# Side-chain replacements in a minibinder against 3-hydroxyacyl-[acyl-carrier-protein] dehydratase

The site on this 3-hydroxyacyl-[acyl-carrier-protein] dehydratase from Silvanigrellales poses a mixed chemical problem. Aromatic rings, prolines and aliphatic side chains lie beside charged groups and glycine backbone, so a binder must cover nonpolar surface without stranding polar atoms away from water.

Target sequence: MGSIFDKIIMNAEEIKKCLPHRDPLLLIDVVHDLKLGESIIASKLLTKDDPVFRGHFPDNPVYPGVYYIEGIAQAGAILAFLTRNDKGITEEKLGFLSSVDEARFRRPGSPNDKIRYEVAIEKMRGPFVWMKGKAYINDEIAAECKLSIAIAPKKGLNK

Starting minibinder, 73 residues: MSELQQLFKEENEADLYEFFEENREDFEAGDAEAFEELEEHVADLRDFLRLLGINLNIKVRFVGGELEVEIRP

The two are predicted to dock like this:
Amino acid sequence: MGSIFDKIIMNAEEIKKCLPHRDPLLLIDVVHDLKLGESIIASKLLTKDDPVFRGHFPDNPVYPGVYYIEGIAQAGAILAFLTRNDKGITEEKLGFLSSVDEARFRRPGSPNDKIRYEVAIEKMRGPFVWMKGKAYINDEIAAECKLSIAIAPKKGLNK
Amino acid sequence: MSELQQLFKEENEADLYEFFEENREDFEAGDAEAFEELEEHVADLRDFLRLLGINLNIKVRFVGGELEVEIRP
């Protein structure tokens, strides 16, 4: 049986059509599973060339704890946008991280680690989506939190 | 009212009325949790308006057992 990483639902180009994030702040490489209205499994391969390791830290590369939270949020945003699109809400959207609660950081990430993100929707109401998320390295929790995003139409926000 | 203000108003007034109708029996019974959930959602919407810099005020009240929502500058 192949690993979950072998199943590819969305590649990088498809992710960029969904998320506005770009290098160096696009933190999701692949989506492996997607259950609209429920959950997403996604991943990121940490490489020596990841720009974050130039600053964190120059002689001791370790993935910053807060970057796990951003990765969880980005995976959650993919799930939320696609869930809303399936319900006929297809206008171009921006998602804003609205809250982060109960964050825990349990192990560091290093170059060559592959992060598995698992994010599930707990509740949706109006523009808000509440989710819980976990980041795994080698099937052990590296970080977890509850978070919410608020989704607004992109049109009109810059006026 | 700007286009963004109008979209926010239309979507969220409709959602608030839908929430009321879905939970009408709880509101009619005076269920404190139903009222609390409504107030929490309205507070979240106000925070979101501040985050986006959108000049709108949300007023929610009950008149004769029916929900009244007013979202306007």
């Amino acid at each position: 049986m192949g690993s979950i990483f072998d199943k590819i639902i969305m590649n990088a180009e498809e992710i960029k059509k969904c998320l506005p994030h770009r290098d160096p702040l696009l933190l999701i490489d692949v989506v492996h599973d997607l259950k609209l209205g429920e959950s997403i499994i996604a991943s990121k391969l940490l490489t020596k060339d990841d720009p974050v390791f130039r600053g964190h830290f120059p002689d001791n590369p370790v993935y910053p704890g807060v970057y796990y939270i951003e990765g969880i949020a980005q995976a959650g945003a993919i799930l939320a946008f696609l869930t809303r699109n399936d319900k006929g809400i297809t206008e171009e959207k921006l998602g804003f991280l609205s809250s982060v609660d109960e964050a825990r950081f349990r192990r560091p990430g290093s170059p060559n680690d592959k992060i598995r993100y698992e994010v599930a929707i707990e509740k949706m109401r109006g523009p808000f989506v509440w989710m819980k998320g976990k980041a795994y390295i080698n099937d052990e929790i590296a970080a977890e939190c509850k978070l919410s995003i608020a989704i607004a139409p992109k049109k009109g926000l810059n006026k | 009212m700007s286009e963004l203000q109008q979209l926010f108003k239309e979507e969220n007034e409709a959602d608030l009325y839908e929430f009321f109708e879905e939970n009408r029996e709880d509101f009619e019974a005076g269920d404190a949790e139903a009222f609390e959930e409504l107030e929490e959602h309205v507070a979240d919407l106000r925070d979101f308006l501040r985050l986006l810099g959108i000049n709108l005020n949300i007023k929610v009240r009950f008149v004769g057992g029916e929900l009244e929502v007013e979202i306007r500058p």

All structures and binding changes described here are computational predictions, not experimental observations.

Initially, the binder's second helix lies against target F96, P127, F128 and A150 to A152, while its first helix reaches target R125 and the region from P153 to L157. Each trial makes one replacement in the running best, beginning with this design.

Trial 1. H41F, in the second helix, is predicted to give a far better binder. Histidine rests against target R125 and F128; phenylalanine keeps both and adds G126. A wholly nonpolar ring plausibly suits the neighbouring aromatic ring and the arginine's hydrocarbon stem. Salt bridges also rearrange: binder E37 switches from target K123 to R125, which loses its pairing with binder D15 and E22. H41F is carried forward.

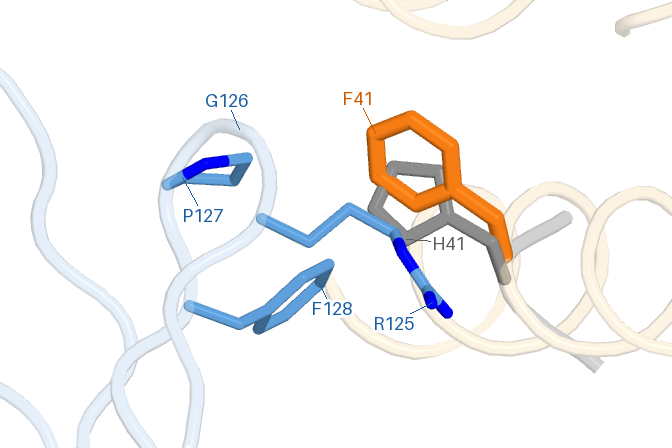
H41F beside target R125, G126, P127 and F128, with the old side chain gray, the new one orange and target residues blue. In every panel, a dashed line is a polar contact in that particular model; the description keeps to bonds found in a majority of the models.

Trial 2. Consider L45F, also in the second helix: it is predicted to hurt binding severely. Leucine sits against target P127 and F128, whereas the phenylalanine variant cannot be placed reliably on the target. The larger, rigid ring may not fit the space that leucine fills. L45 stays.

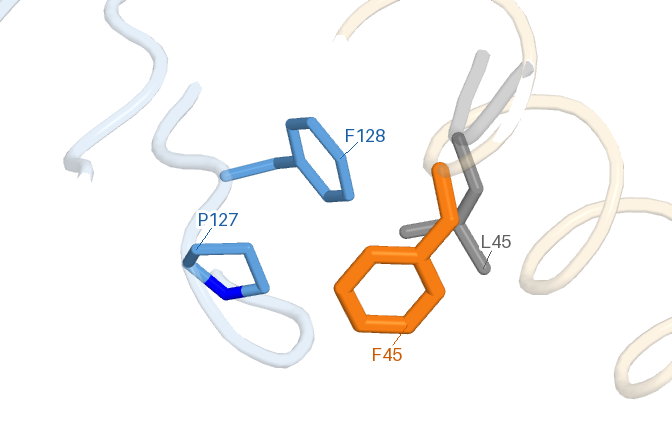
L45F with target P127 and F128.

Trial 3. With D44L, predicted binding is about unchanged. Aspartate at this second-helix position touches target F128, and leucine reaches W130 as well. The added nonpolar contact brings no evident benefit, perhaps because it only offsets the loss of a carboxylate near target R125. The running best keeps D44.

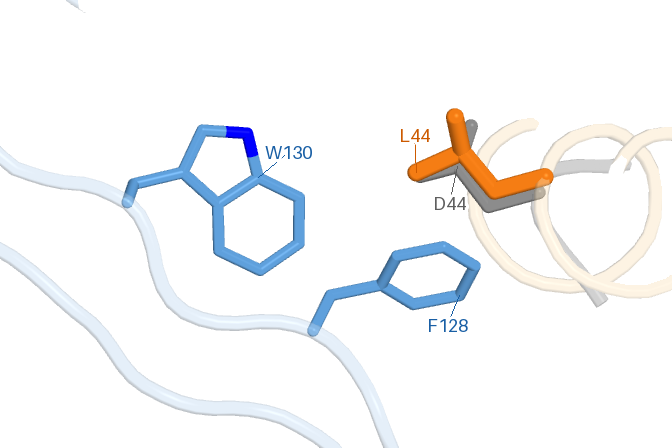
D44L with target F128 and W130.

Trial 4. Against the target, the L45E variant is predicted to perform far worse than the running best. No dependable bound arrangement emerges. Glutamate would put a charge where leucine meets target P127 and F128, and neither can compensate a carboxylate for the water it sheds. The replacement is dropped.

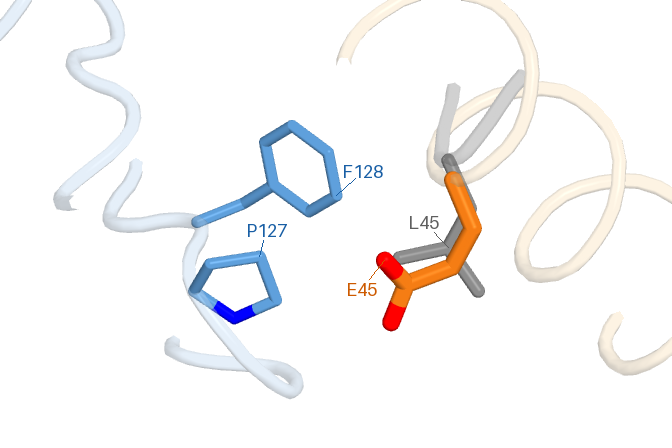
L45E with target P127 and F128.

Trial 5. L45V yields a far worse predicted binder. Its position on the target is uncertain. Valine is nonpolar, but it is shorter than leucine and less suited to a helix, so it may fail to reach target P127 and F128. Together, the replacements at binder position 45 suggest that shape matters as well as hydrophobicity, and leucine is retained.

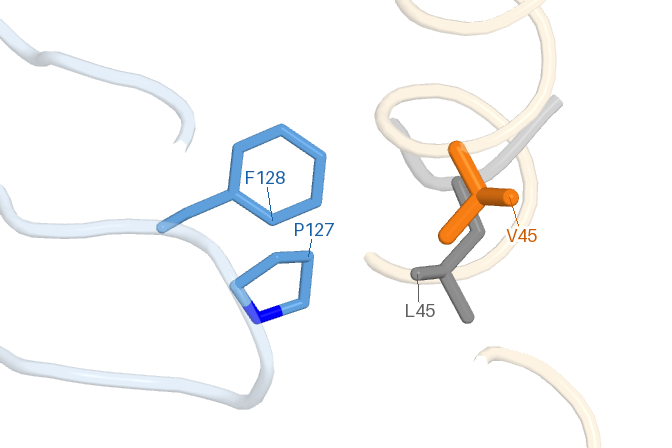
L45V with target P127 and F128.

Trial 6. Consider L4S, in the first helix: it is predicted to help binding. Leucine's contact with target L157 gives way to a hydrogen bond between serine and the backbone of target G156. Binder F8 also gains contact with G156, while binder E11 comes close to the like-charged target E91. The new bond and packing apparently outweigh any repulsion. L4S joins H41F in the running best.

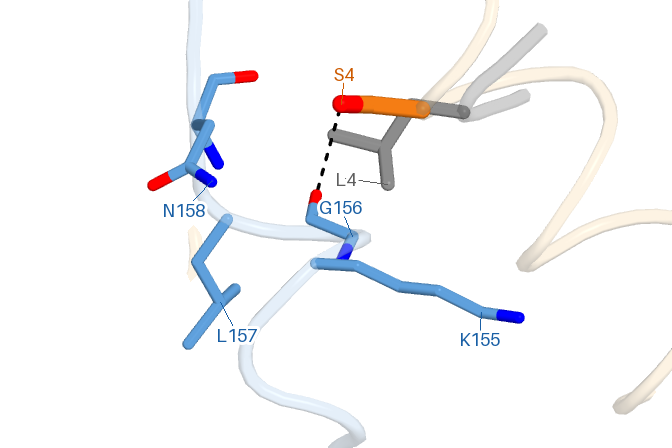
L4S with target K155, G156, L157 and N158.

Trial 7. With A14S, binding is expected to stay about the same. Neither alanine nor serine makes lasting contact with the target from this first-helix position, so the added hydroxyl has no evident partner across the interface. A14 stays.

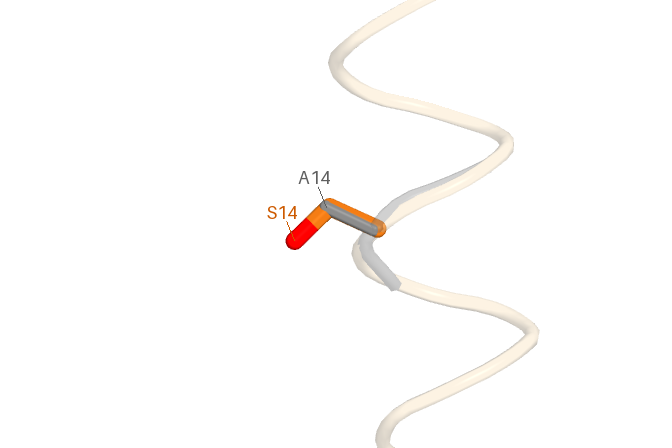
A14S, with no target residue near enough to be drawn.

Trial 8. The L52Y variant falls far below the running best in predicted binding. Leucine in the second helix lies against target F96 and L157, but with tyrosine the model finds no reliable complex. The aromatic ring may be too bulky for this space, and burying its hydroxyl could add a further cost. L52 is kept.

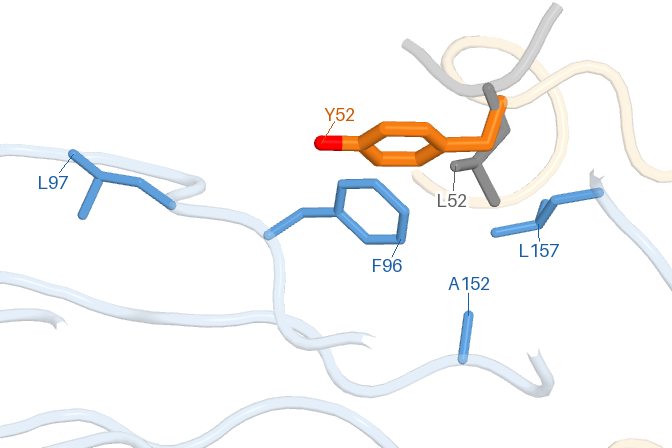
L52Y with target F96, L97, A152 and L157.

Trial 9. F8M, in the first helix, is predicted to give a worse binder. Phenylalanine spans target A152, P153, G156 and L157, whereas methionine holds no persistent contact. Binder S4 also loses its hydrogen bond to G156. The broad ring probably steadies this end of the helix in a way that a flexible chain cannot. F8 remains.

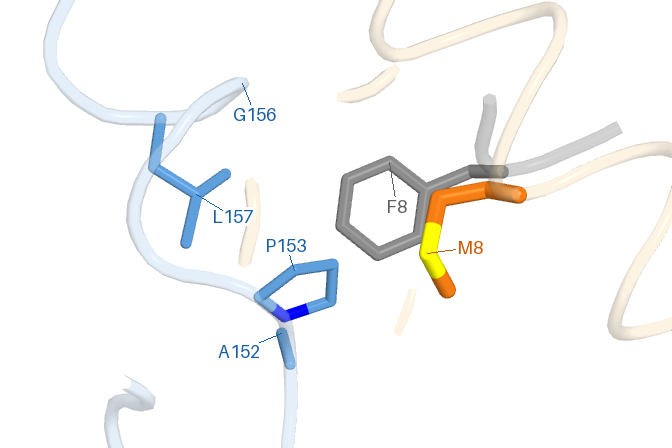
F8M with target A152, P153, G156 and L157.

Trial 10. Consider F41Q: it sharply weakens predicted binding. The phenyl ring covers target R125, G126 and F128, and the glutamine variant has no well-defined placement. A flexible, polar amide is presumably a poor substitute for that flat nonpolar face, consistent with the earlier gain over histidine. F41 is retained.

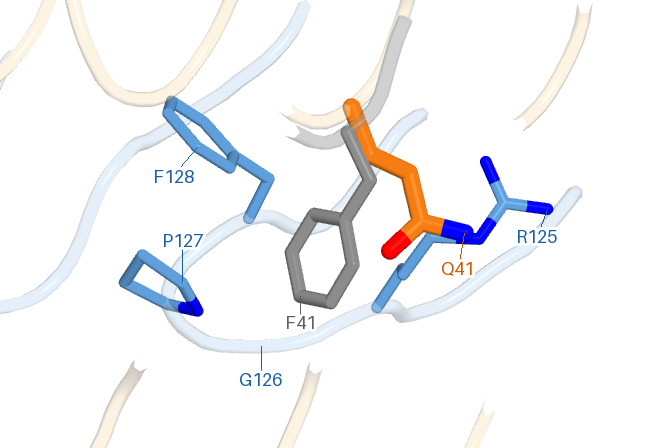
F41Q with target R125, G126, P127 and F128.

Trial 11. With L52F, binding is expected to be badly compromised. Phenylalanine keeps leucine's contacts with target F96 and L157 and adds A152. However, binder F8 loses A152, and binder F48 and L51 both lose F96. The ring seems to displace its neighbours, suggesting that bulk is also a problem for tyrosine here. The running best keeps L52.

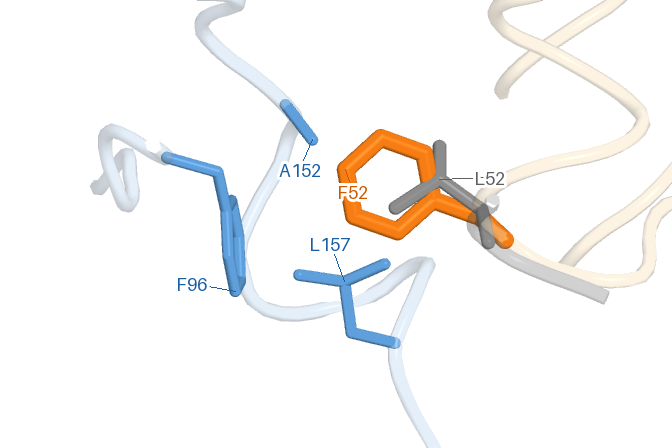
L52F with target F96, A152 and L157.

Trial 12. Against the target, the L51F variant is predicted to perform better than the running best. Both side chains meet target F96 from the second helix, so the contact partner alone does not explain the gain. One possibility is that ring against ring gives broader packing than leucine provides. L51F is carried forward with H41F and L4S.

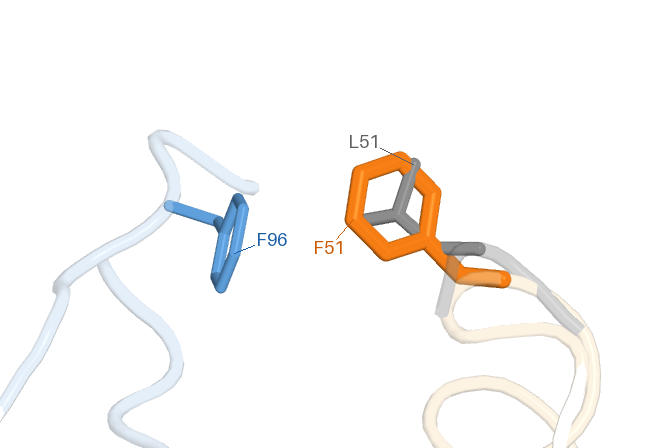
L51F with target F96.

Trial 13. F41Y yields a far worse predicted binder. Tyrosine still touches target R125 and F128 but exchanges G126 for W130, and binder E22 regains its salt bridge with R125. Farther away, binder S4 loses its hydrogen bond to target G156, and binder L7 leaves target P153 and K155. Accommodating the polar hydroxyl may shift the binder enough to loosen the start of its first helix. F41 stays.

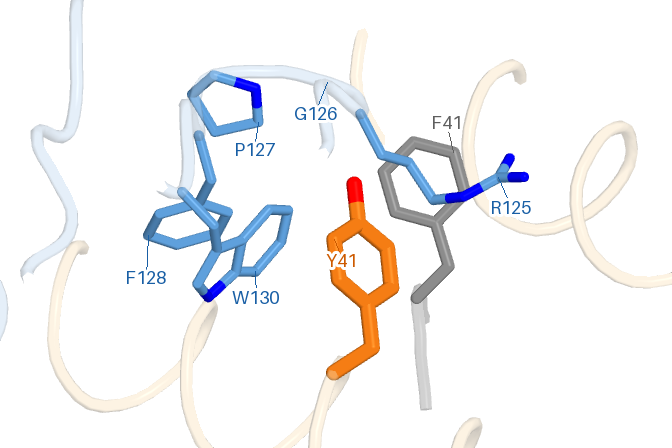
F41Y with target R125, G126, P127, F128 and W130.

Trial 14. Consider D15R, in the first helix: it is predicted to hurt binding greatly. Arginine keeps aspartate's contact with target G126 and adds a hydrogen bond to its backbone, but brings positive charge near target R84. Binder S4 and E37 gain packing against target G156 and R125, respectively, while binder F8 loses target A152, P153 and G156. Repulsion and the dislodged ring likely outweigh the additions. D15 is retained.

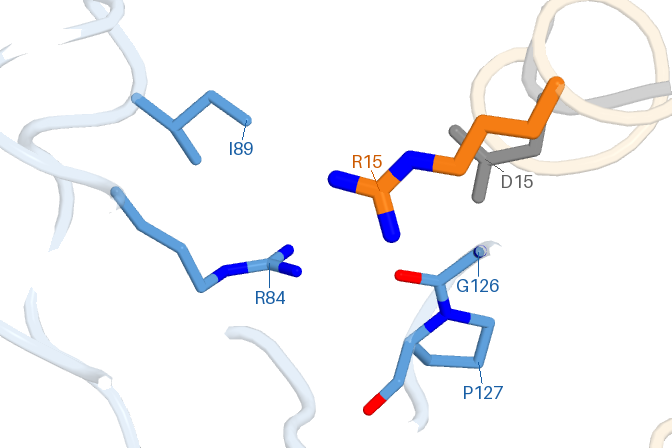
D15R with target R84, I89, G126 and P127.

Trial 15. With F8V, predicted binding is strongly compromised. Valine reaches only target G156, giving up the ring's contacts with A152, P153 and L157. Binder S4 now rests against G156 without its hydrogen bond. As with methionine, removing the ring appears to undo both local packing and the neighbouring polar interaction. F8 is kept.

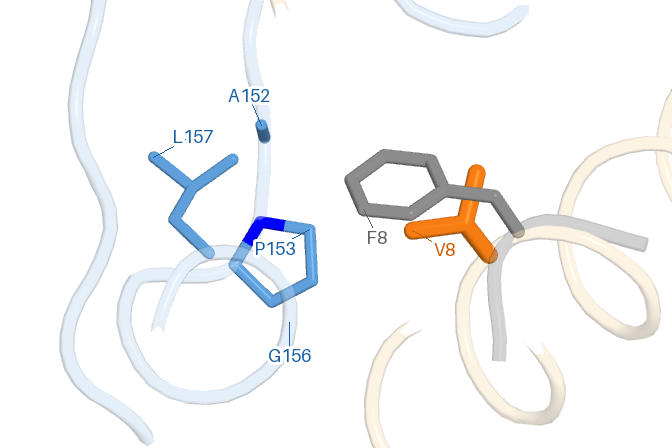
F8V with target A152, P153, G156 and L157.

Trial 16. The E40Q variant is on par with the running best in predicted binding. Glutamate in the second helix only grazes target R125, and glutamine makes no sustained contact. This charge seems too peripheral to contribute much, so E40 stays.

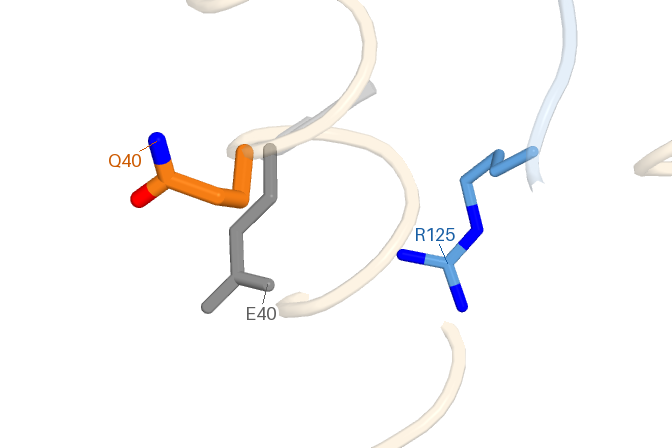
E40Q with target R125.

Trial 17. F51S is predicted to give a worse binder. Serine loses the ring's contact with target F96, and binder F8 also slips from target P153. The order at this position, phenylalanine above both leucine and serine, suggests that F96 is best covered by a broad nonpolar side chain. F51 is retained.

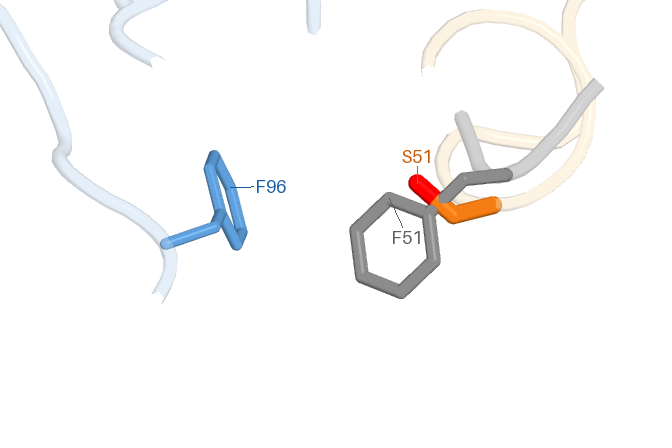
F51S with target F96.

The best design overall combines L4S, H41F and L51F. It is predicted to bind far better than the starting design, and its interface is modelled with confidence.

Final sequence: MSESQQLFKEENEADLYEFFEENREDFEAGDAEAFEELEEFVADLRDFLRFLGINLNIKVRFVGGELEVEIRP

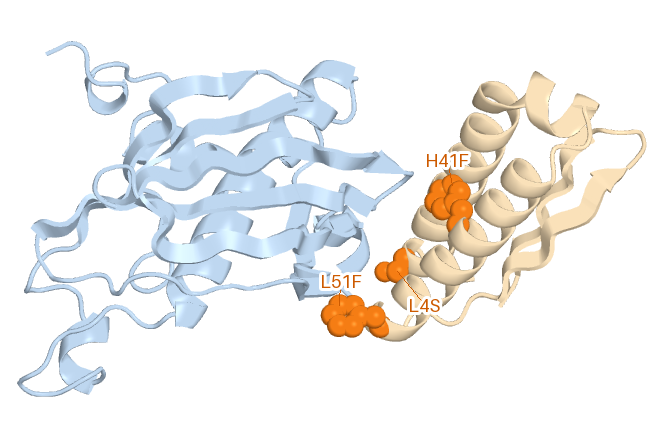
The whole final complex, with the target pale blue, the binder pale orange and side chains that differ from the start as orange spheres.

For this target, the predictions favor a closely fitted nonpolar face on the binder's second helix. Phenylalanine is preferred at position 41, against target R125, G126 and F128, and at position 51, against target F96. Leucine is preferred at position 45, against target P127 and F128, and at position 52, against target F96 and L157. Binder F48 lies amid this surface, although no trial tests it. On the first helix, the predictions favor phenylalanine at position 8, covering target A152, P153, G156 and L157, and serine at position 4, hydrogen bonded to the G156 backbone.

They disfavor polar groups at binder position 41, a bulkier, shorter or charged residue at 45, aromatic rings at 52, loss of the ring at 8 or 51, and arginine at 15, near target R84. The replacements tried at 14, 40 and 44 make little difference. More broadly, the predictions favor side chains that fit without costing their neighbours the packing they already have.